The surface of the manganese transport regulator covered by the binder was largely helical, with a short strand near the C terminus at one edge. It came from a Bacillaceae protein and mixed charged side chains with aromatic and aliphatic ones. The binder was a nanobody, a single antibody domain with loops CDR1, CDR2 and CDR3.

Target sequence: MASPSEEKYLEEIYYAVLKNGYTSVTEMAISLNVSVSSVTKMVQKLSKEGYLYYKRYEKIRMTEKGLLKGETLAYNHQILEEFFHLIELDKDQIPQEVANIEYHISGNAVSKIRDFISKEKYEVN

Starting nanobody: QVQLQESGGGLVQAGGSLRLSCAASGSVIRIERMGWYRQAPGKQRELVAAIWTLGVIKYANSVKGRFTISRDNAANTVYLQMNSLKPEDTAVYYCNVETFGRSAGSEDYWGQGTQVTVSS

All structures were computer models, and effects on binding were predicted from those interfaces rather than measured. Residues were numbered sequentially along each chain, not by an antibody convention. Each variant was compared with its parent, the best design at that point.

## Glutamine at position 102

Glutamine in place of Arg102, in CDR3, left predicted binding about the same. The arginine had formed salt bridges with the target's Glu12 and Glu102 and rested against its Tyr15. Glutamine instead hydrogen-bonded to target Tyr103, while new contacts appeared in CDR1 and CDR2. The salt bridges therefore seemed replaceable, and the parent was kept.

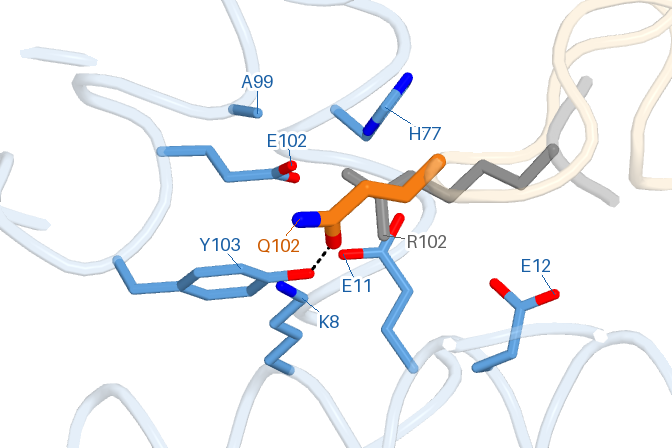
Glutamine (orange) in place of Arg102 (gray), with target residues in blue, including Glu12, Glu102 and Tyr103. Here and below, any dashes link polar atoms that lie close in one sampled model; the discussion ignores those that don't recur across predictions.

## Valine at position 30

With valine in place of Arg30, in CDR1, the variant was neither a better nor a poorer predicted binder. Arginine had lain against the target's Ala74 and hydrogen-bonded to its Gln78, whereas the short valine only grazed Tyr15, Leu18 and Gln78. Small gains elsewhere, including a backbone hydrogen bond between binder Thr53 and target Glu82, may have compensated. Arg30 stayed.

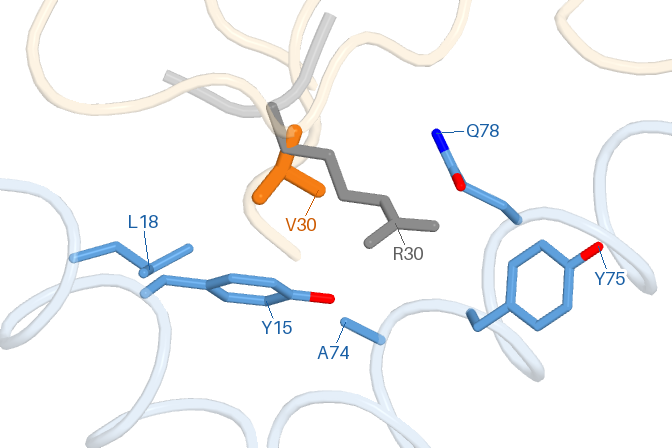
Valine in place of Arg30, near the target's Tyr15, Leu18, Ala74 and Gln78.

## Lysine at position 32

Lysine in place of Glu32, also in CDR1, gave a poorer predicted binder and was discarded. The glutamate had sat near the target's Glu81, so reversing its charge might have been expected to relieve repulsion. Yet the variant could not be placed reliably on the target, and the contacts did not explain why.

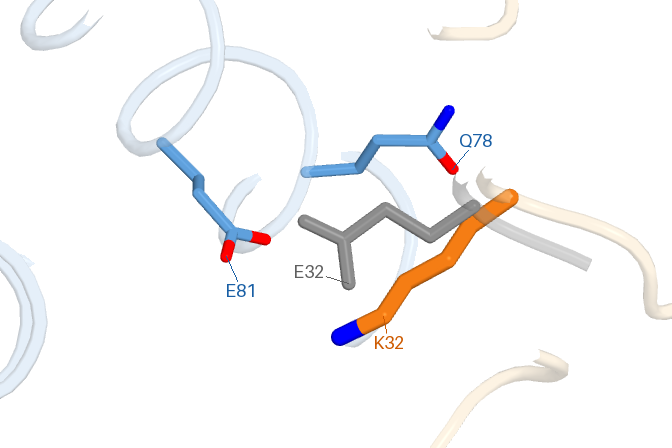
Lysine in place of Glu32, with the target's Gln78 and Glu81.

## Glutamine at position 107

A predicted loss came with glutamine in place of Glu107, in CDR3. The parent's glutamate formed a salt bridge with the target's Lys19, and the variant had no dependable binding geometry. Since glutamine is similar in size but neutral, the negative charge probably mattered. Glu107 was retained.

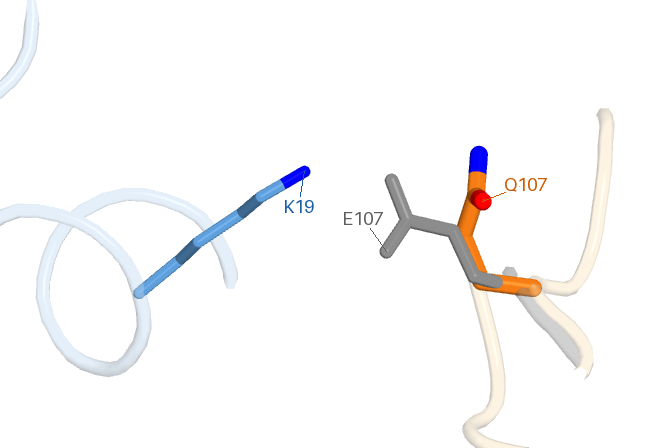
Glutamine in place of Glu107, laid onto the parent's pose beside the target's Lys19.

## Glutamate at position 102

Glutamate in place of Arg102 made a far poorer predicted binder, for which no convincing complex emerged. Neutral glutamine had been tolerated here, so losing the positive charge was unlikely to be the whole cause. More plausibly, the new acid was repelled by the target's Glu12 and Glu102, the arginine's former partners. The substitution was dropped.

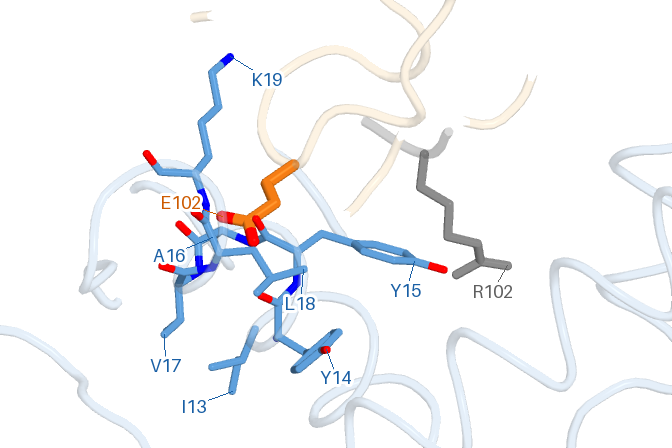
Glutamate in place of Arg102, laid onto the parent's pose, with target residues Ile13 to Lys19.

## Leucine at position 30

Leucine in place of Arg30 produced a better predicted binder. It exchanged the arginine's contacts with target Ala74 and Gln78 for packing against Tyr15, Leu18 and Lys19. One carbon longer than valine, leucine apparently reached a nonpolar patch that valine had only brushed. Binder Ile29 also met target Leu18, and CDR2 added contacts, although Arg102 lost its salt bridge to target Glu12. This variant became the parent.

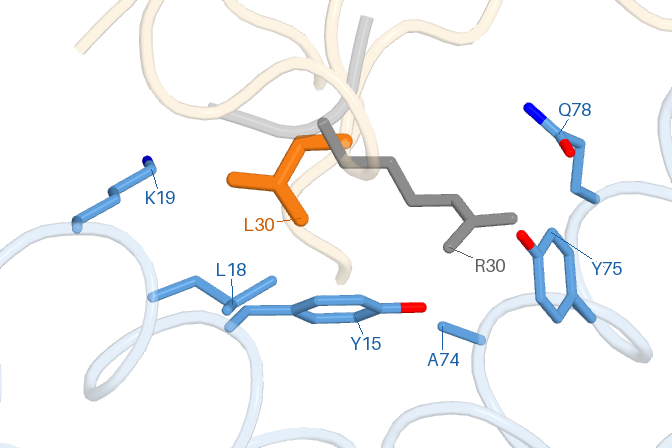
Leucine in place of Arg30, with the target's Tyr15, Leu18, Lys19 and Gln78.

## Tyrosine at position 100

Tyrosine in place of Phe100, in CDR3, brought a predicted gain and was carried forward with Leu30. Phenylalanine had nestled against the target's Tyr15, Ala74, His77 and Gln78. Tyrosine kept the packing with Tyr15 and His77 and added a hydrogen bond to the latter, suggesting that a hydroxyl suited this partly polar site. Binder Arg102 also recovered its salt bridge with target Glu12, which may have contributed.

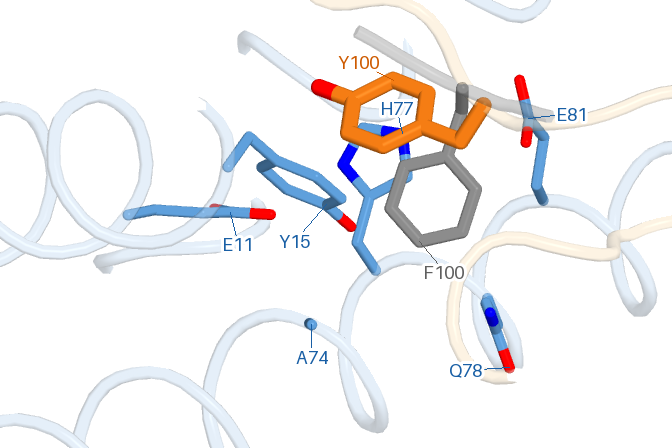
Tyrosine in place of Phe100, among the target's Tyr15, Ala74, His77 and Gln78.

## Isoleucine at position 54

Isoleucine in place of Leu54, in CDR2, caused a large predicted loss. Leucine had fitted among the target's Ile79, Glu82, Arg114 and Ile117, with a backbone hydrogen bond to Glu82. The variant yielded no trustworthy model of the complex. Isoleucine has the same volume but branches closer to the backbone, so the pocket appeared to select for shape as well as hydrophobicity. Leu54 remained.

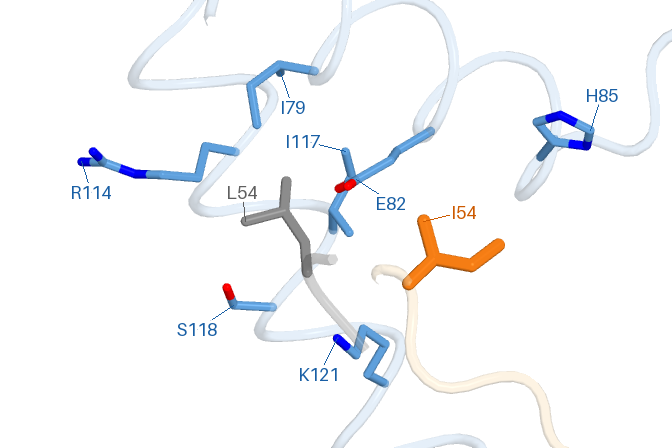
Isoleucine in place of Leu54, with the target's Ile79, Glu82, Arg114 and Ile117.

## Phenylalanine at position 52

Predicted binding was essentially unchanged by phenylalanine in place of Trp52, in CDR2. Both side chains lay against the target's Glu82 and His85. The smaller ring evidently covered enough of this surface, with no apparent need for tryptophan's extra bulk or its ring nitrogen. The parent was not replaced.

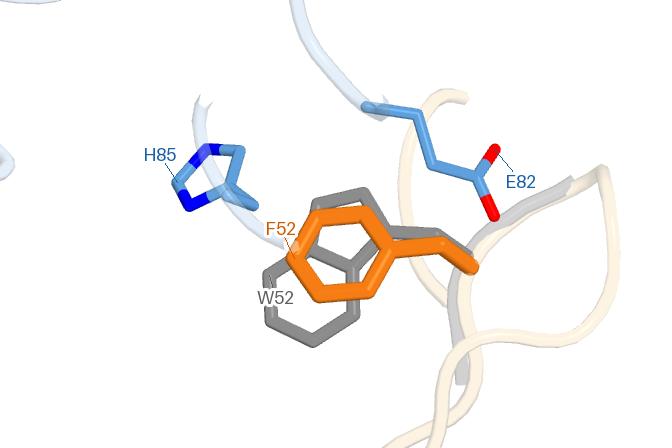
Phenylalanine in place of Trp52, beside the target's Glu82 and His85.

## Glycine at position 102

The variant with glycine in place of Arg102 was a far better predicted binder. Arginine had packed against the target's Glu11, Glu12 and Tyr15 and paired its charge with Glu12, while glycine made only glancing contact with Glu12 and Tyr15. However, neighbouring binder Ser103 gained a backbone hydrogen bond to target Glu12. Glycine's small size and flexibility may have let the loop settle in a way that neither arginine nor glutamine allowed. Although binder Tyr100 lost its hydrogen bond to target His77, Gly102 joined Leu30 and Tyr100 in the new parent.

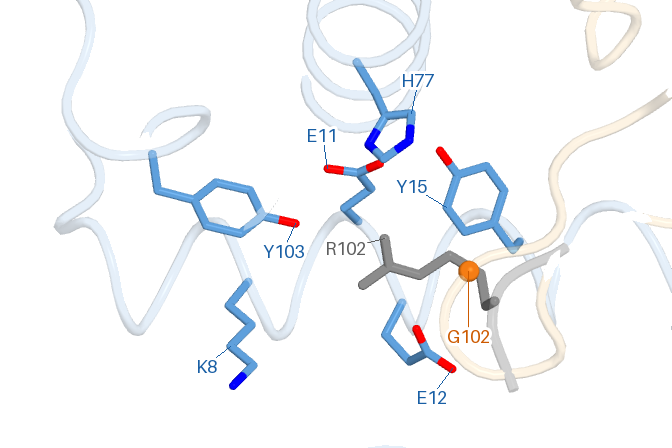
Glycine in place of Arg102, with the target's Glu11, Glu12, Tyr15 and His77.

## Alanine at position 101

Alanine in place of Gly101, in CDR3, gave no clear predicted gain or loss. Its methyl group turned a marginal contact with the target's Tyr15 into direct packing. There was apparently room for a small side chain but little to gain from it, and Gly101 was kept.

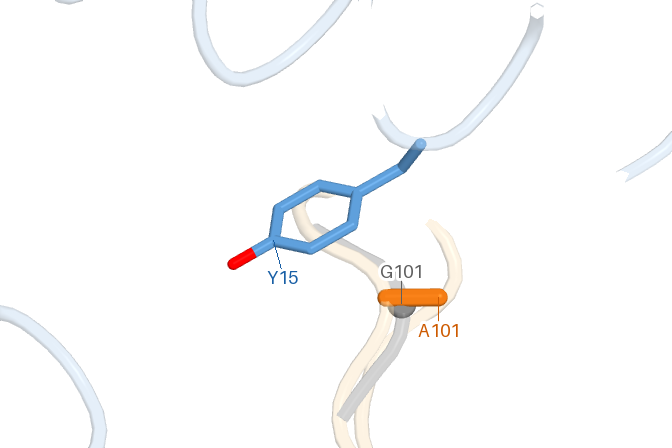
Alanine in place of Gly101, next to the target's Tyr15.

## Histidine at position 100

Histidine in place of Tyr100 was level with the parent as a predicted binder and was not adopted. It preserved the packing against the target's Tyr15 and His77 and restored a hydrogen bond to His77; binder Glu32 also came against target Glu81. Either polar aromatic ring seemed to suit the site, but the hydrogen bond itself brought no evident advantage.

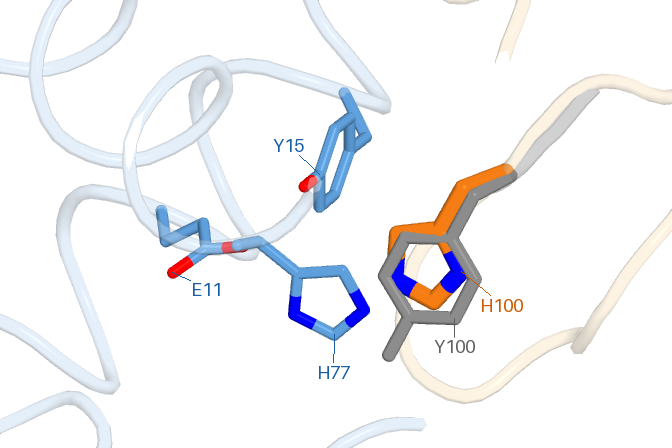
Histidine in place of Tyr100, with the target's Glu11, Tyr15 and His77.

## Valine at position 102

With valine in place of Gly102, the predicted loss was large. Glycine had only skimmed the target's Glu12 and Tyr15, and the variant had no reliable bound arrangement. Bulk alone was an unlikely cause, since arginine and glutamine had been accommodated in earlier designs. Valine's branching next to the backbone may instead have hindered the required loop conformation. Gly102 was retained.

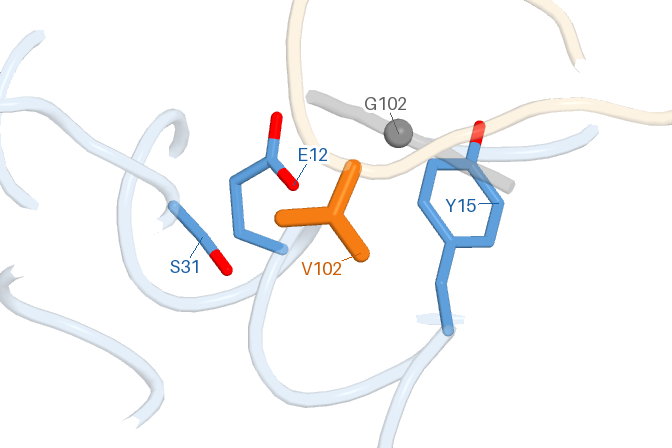
Valine in place of Gly102, near the target's Glu12, Tyr15 and Ser31.

## Serine at position 56

Serine in place of Val56, in CDR2, resulted in a much poorer predicted binder. Valine had packed against the target's Glu82, Leu86 and Val124. Serine kept the backbone hydrogen bond to Glu82 and added another through its hydroxyl, but lost Leu86 and Val124. Binder Ile57 and Lys58 also gave up packing with target Glu123 and Asn125, respectively. The added polar bond apparently could not repay the lost nonpolar contact, so Val56 stayed.

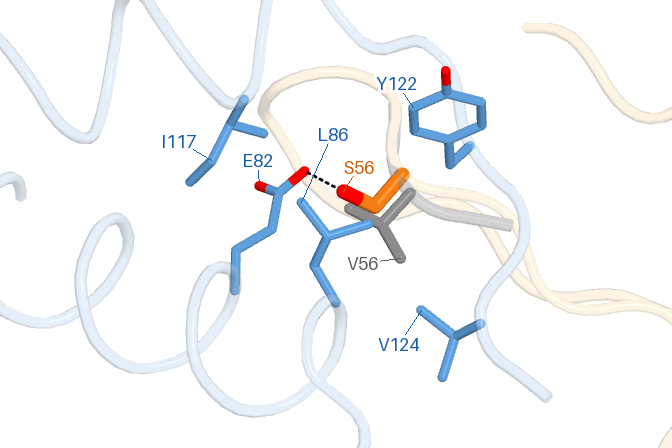
Serine in place of Val56, with the target's Glu82, Leu86 and Val124.

## Leucine at position 55

A large predicted loss followed from leucine in place of Gly55, in CDR2. The glycine backbone had hydrogen-bonded to the target's Glu82, which leucine scarcely reached. Binder Leu54 lost contact with target Arg114, and binder Ile29 lost its backbone hydrogen bond to Gln78 while gaining contact with Leu18. A bulky side chain probably distorted the turn around Glu82. The variant was set aside.

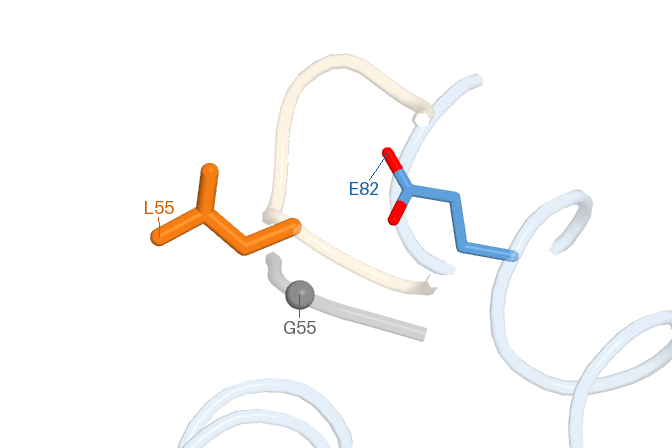
Leucine in place of Gly55, beside the target's Glu82.

## Tyrosine at position 54

Tyrosine in place of Leu54 was a substitution that gave a far poorer predicted binder. No credible complex was obtained, and the long, rigid ring was probably ill matched to the space leucine filled among the target's Ile79, Glu82, Arg114 and Ile117. Like the isoleucine result, this suggested a pocket with strict demands on shape. The parent was kept.

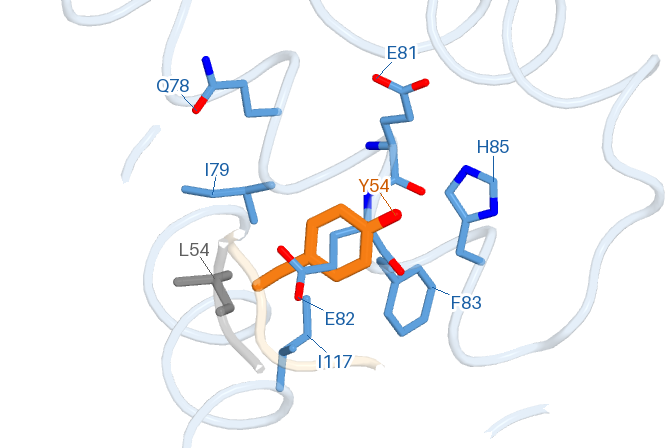
Tyrosine in place of Leu54, laid onto the parent's pose, with the target's Ile79, Glu82, His85 and Ile117.

## Glutamine at position 103

Glutamine in place of Ser103, in CDR3, made little difference to predicted binding. Serine had hydrogen-bonded to the target's Glu12 and to the backbone of its Ser31. Glutamine packed against both residues but kept only the backbone hydrogen bond to Glu12. That bond may have mattered more than those of the hydroxyl, or the packing may have compensated. Ser103 remained.

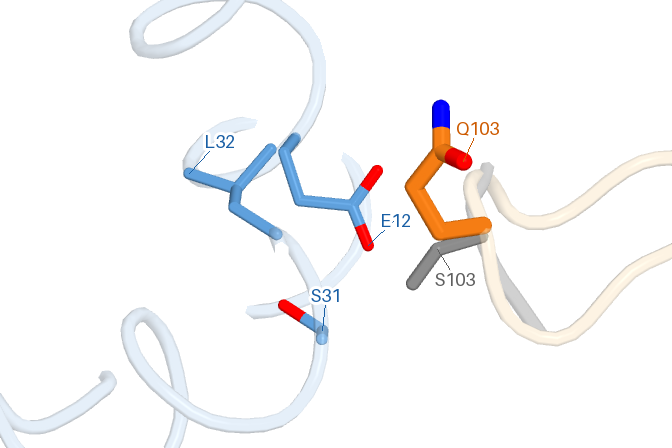
Glutamine in place of Ser103, with the target's Glu12, Ser31 and Leu32.

## What the predictions favored

The best design carried leucine in place of Arg30, tyrosine in place of Phe100 and glycine in place of Arg102. It was a far better predicted binder than the starting nanobody, and its interface was modelled with confidence.

Final nanobody: QVQLQESGGGLVQAGGSLRLSCAASGSVILIERMGWYRQAPGKQRELVAAIWTLGVIKYANSVKGRFTISRDNAANTVYLQMNSLKPEDTAVYYCNVETYGGSAGSEDYWGQGTQVTVSS

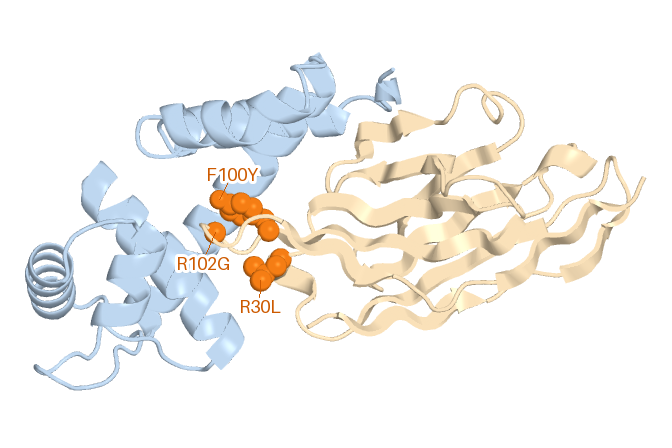
The final complex, with the target in pale blue, the binder in pale orange and side chains differing from the start as orange spheres.

The predictions favored preserving the core of CDR2: leucine at 54 for the pocket by target Ile79 and Ile117, glycine at 55 beside Glu82, and nonpolar valine at 56 against Leu86 and Val124. Binder Ile57 paired its backbone with the target's strand at Tyr122 and Val124, though this position was not varied. Either tryptophan or phenylalanine served at 52.

Around the target's Tyr15, the models preferred leucine at binder position 30, a polar aromatic ring at 100, and glycine at 102, apparently allowing the backbone of residue 103 to bond with target Glu12. They also favored keeping the glutamates at binder positions 32 and 107, although neither formed a salt bridge in the final model. The predictions argued against glutamate or valine at 102, lysine at 32, glutamine at 107, a differently shaped side chain at 54, bulk at 55, and trading nonpolar packing at 56 for a hydrogen bond.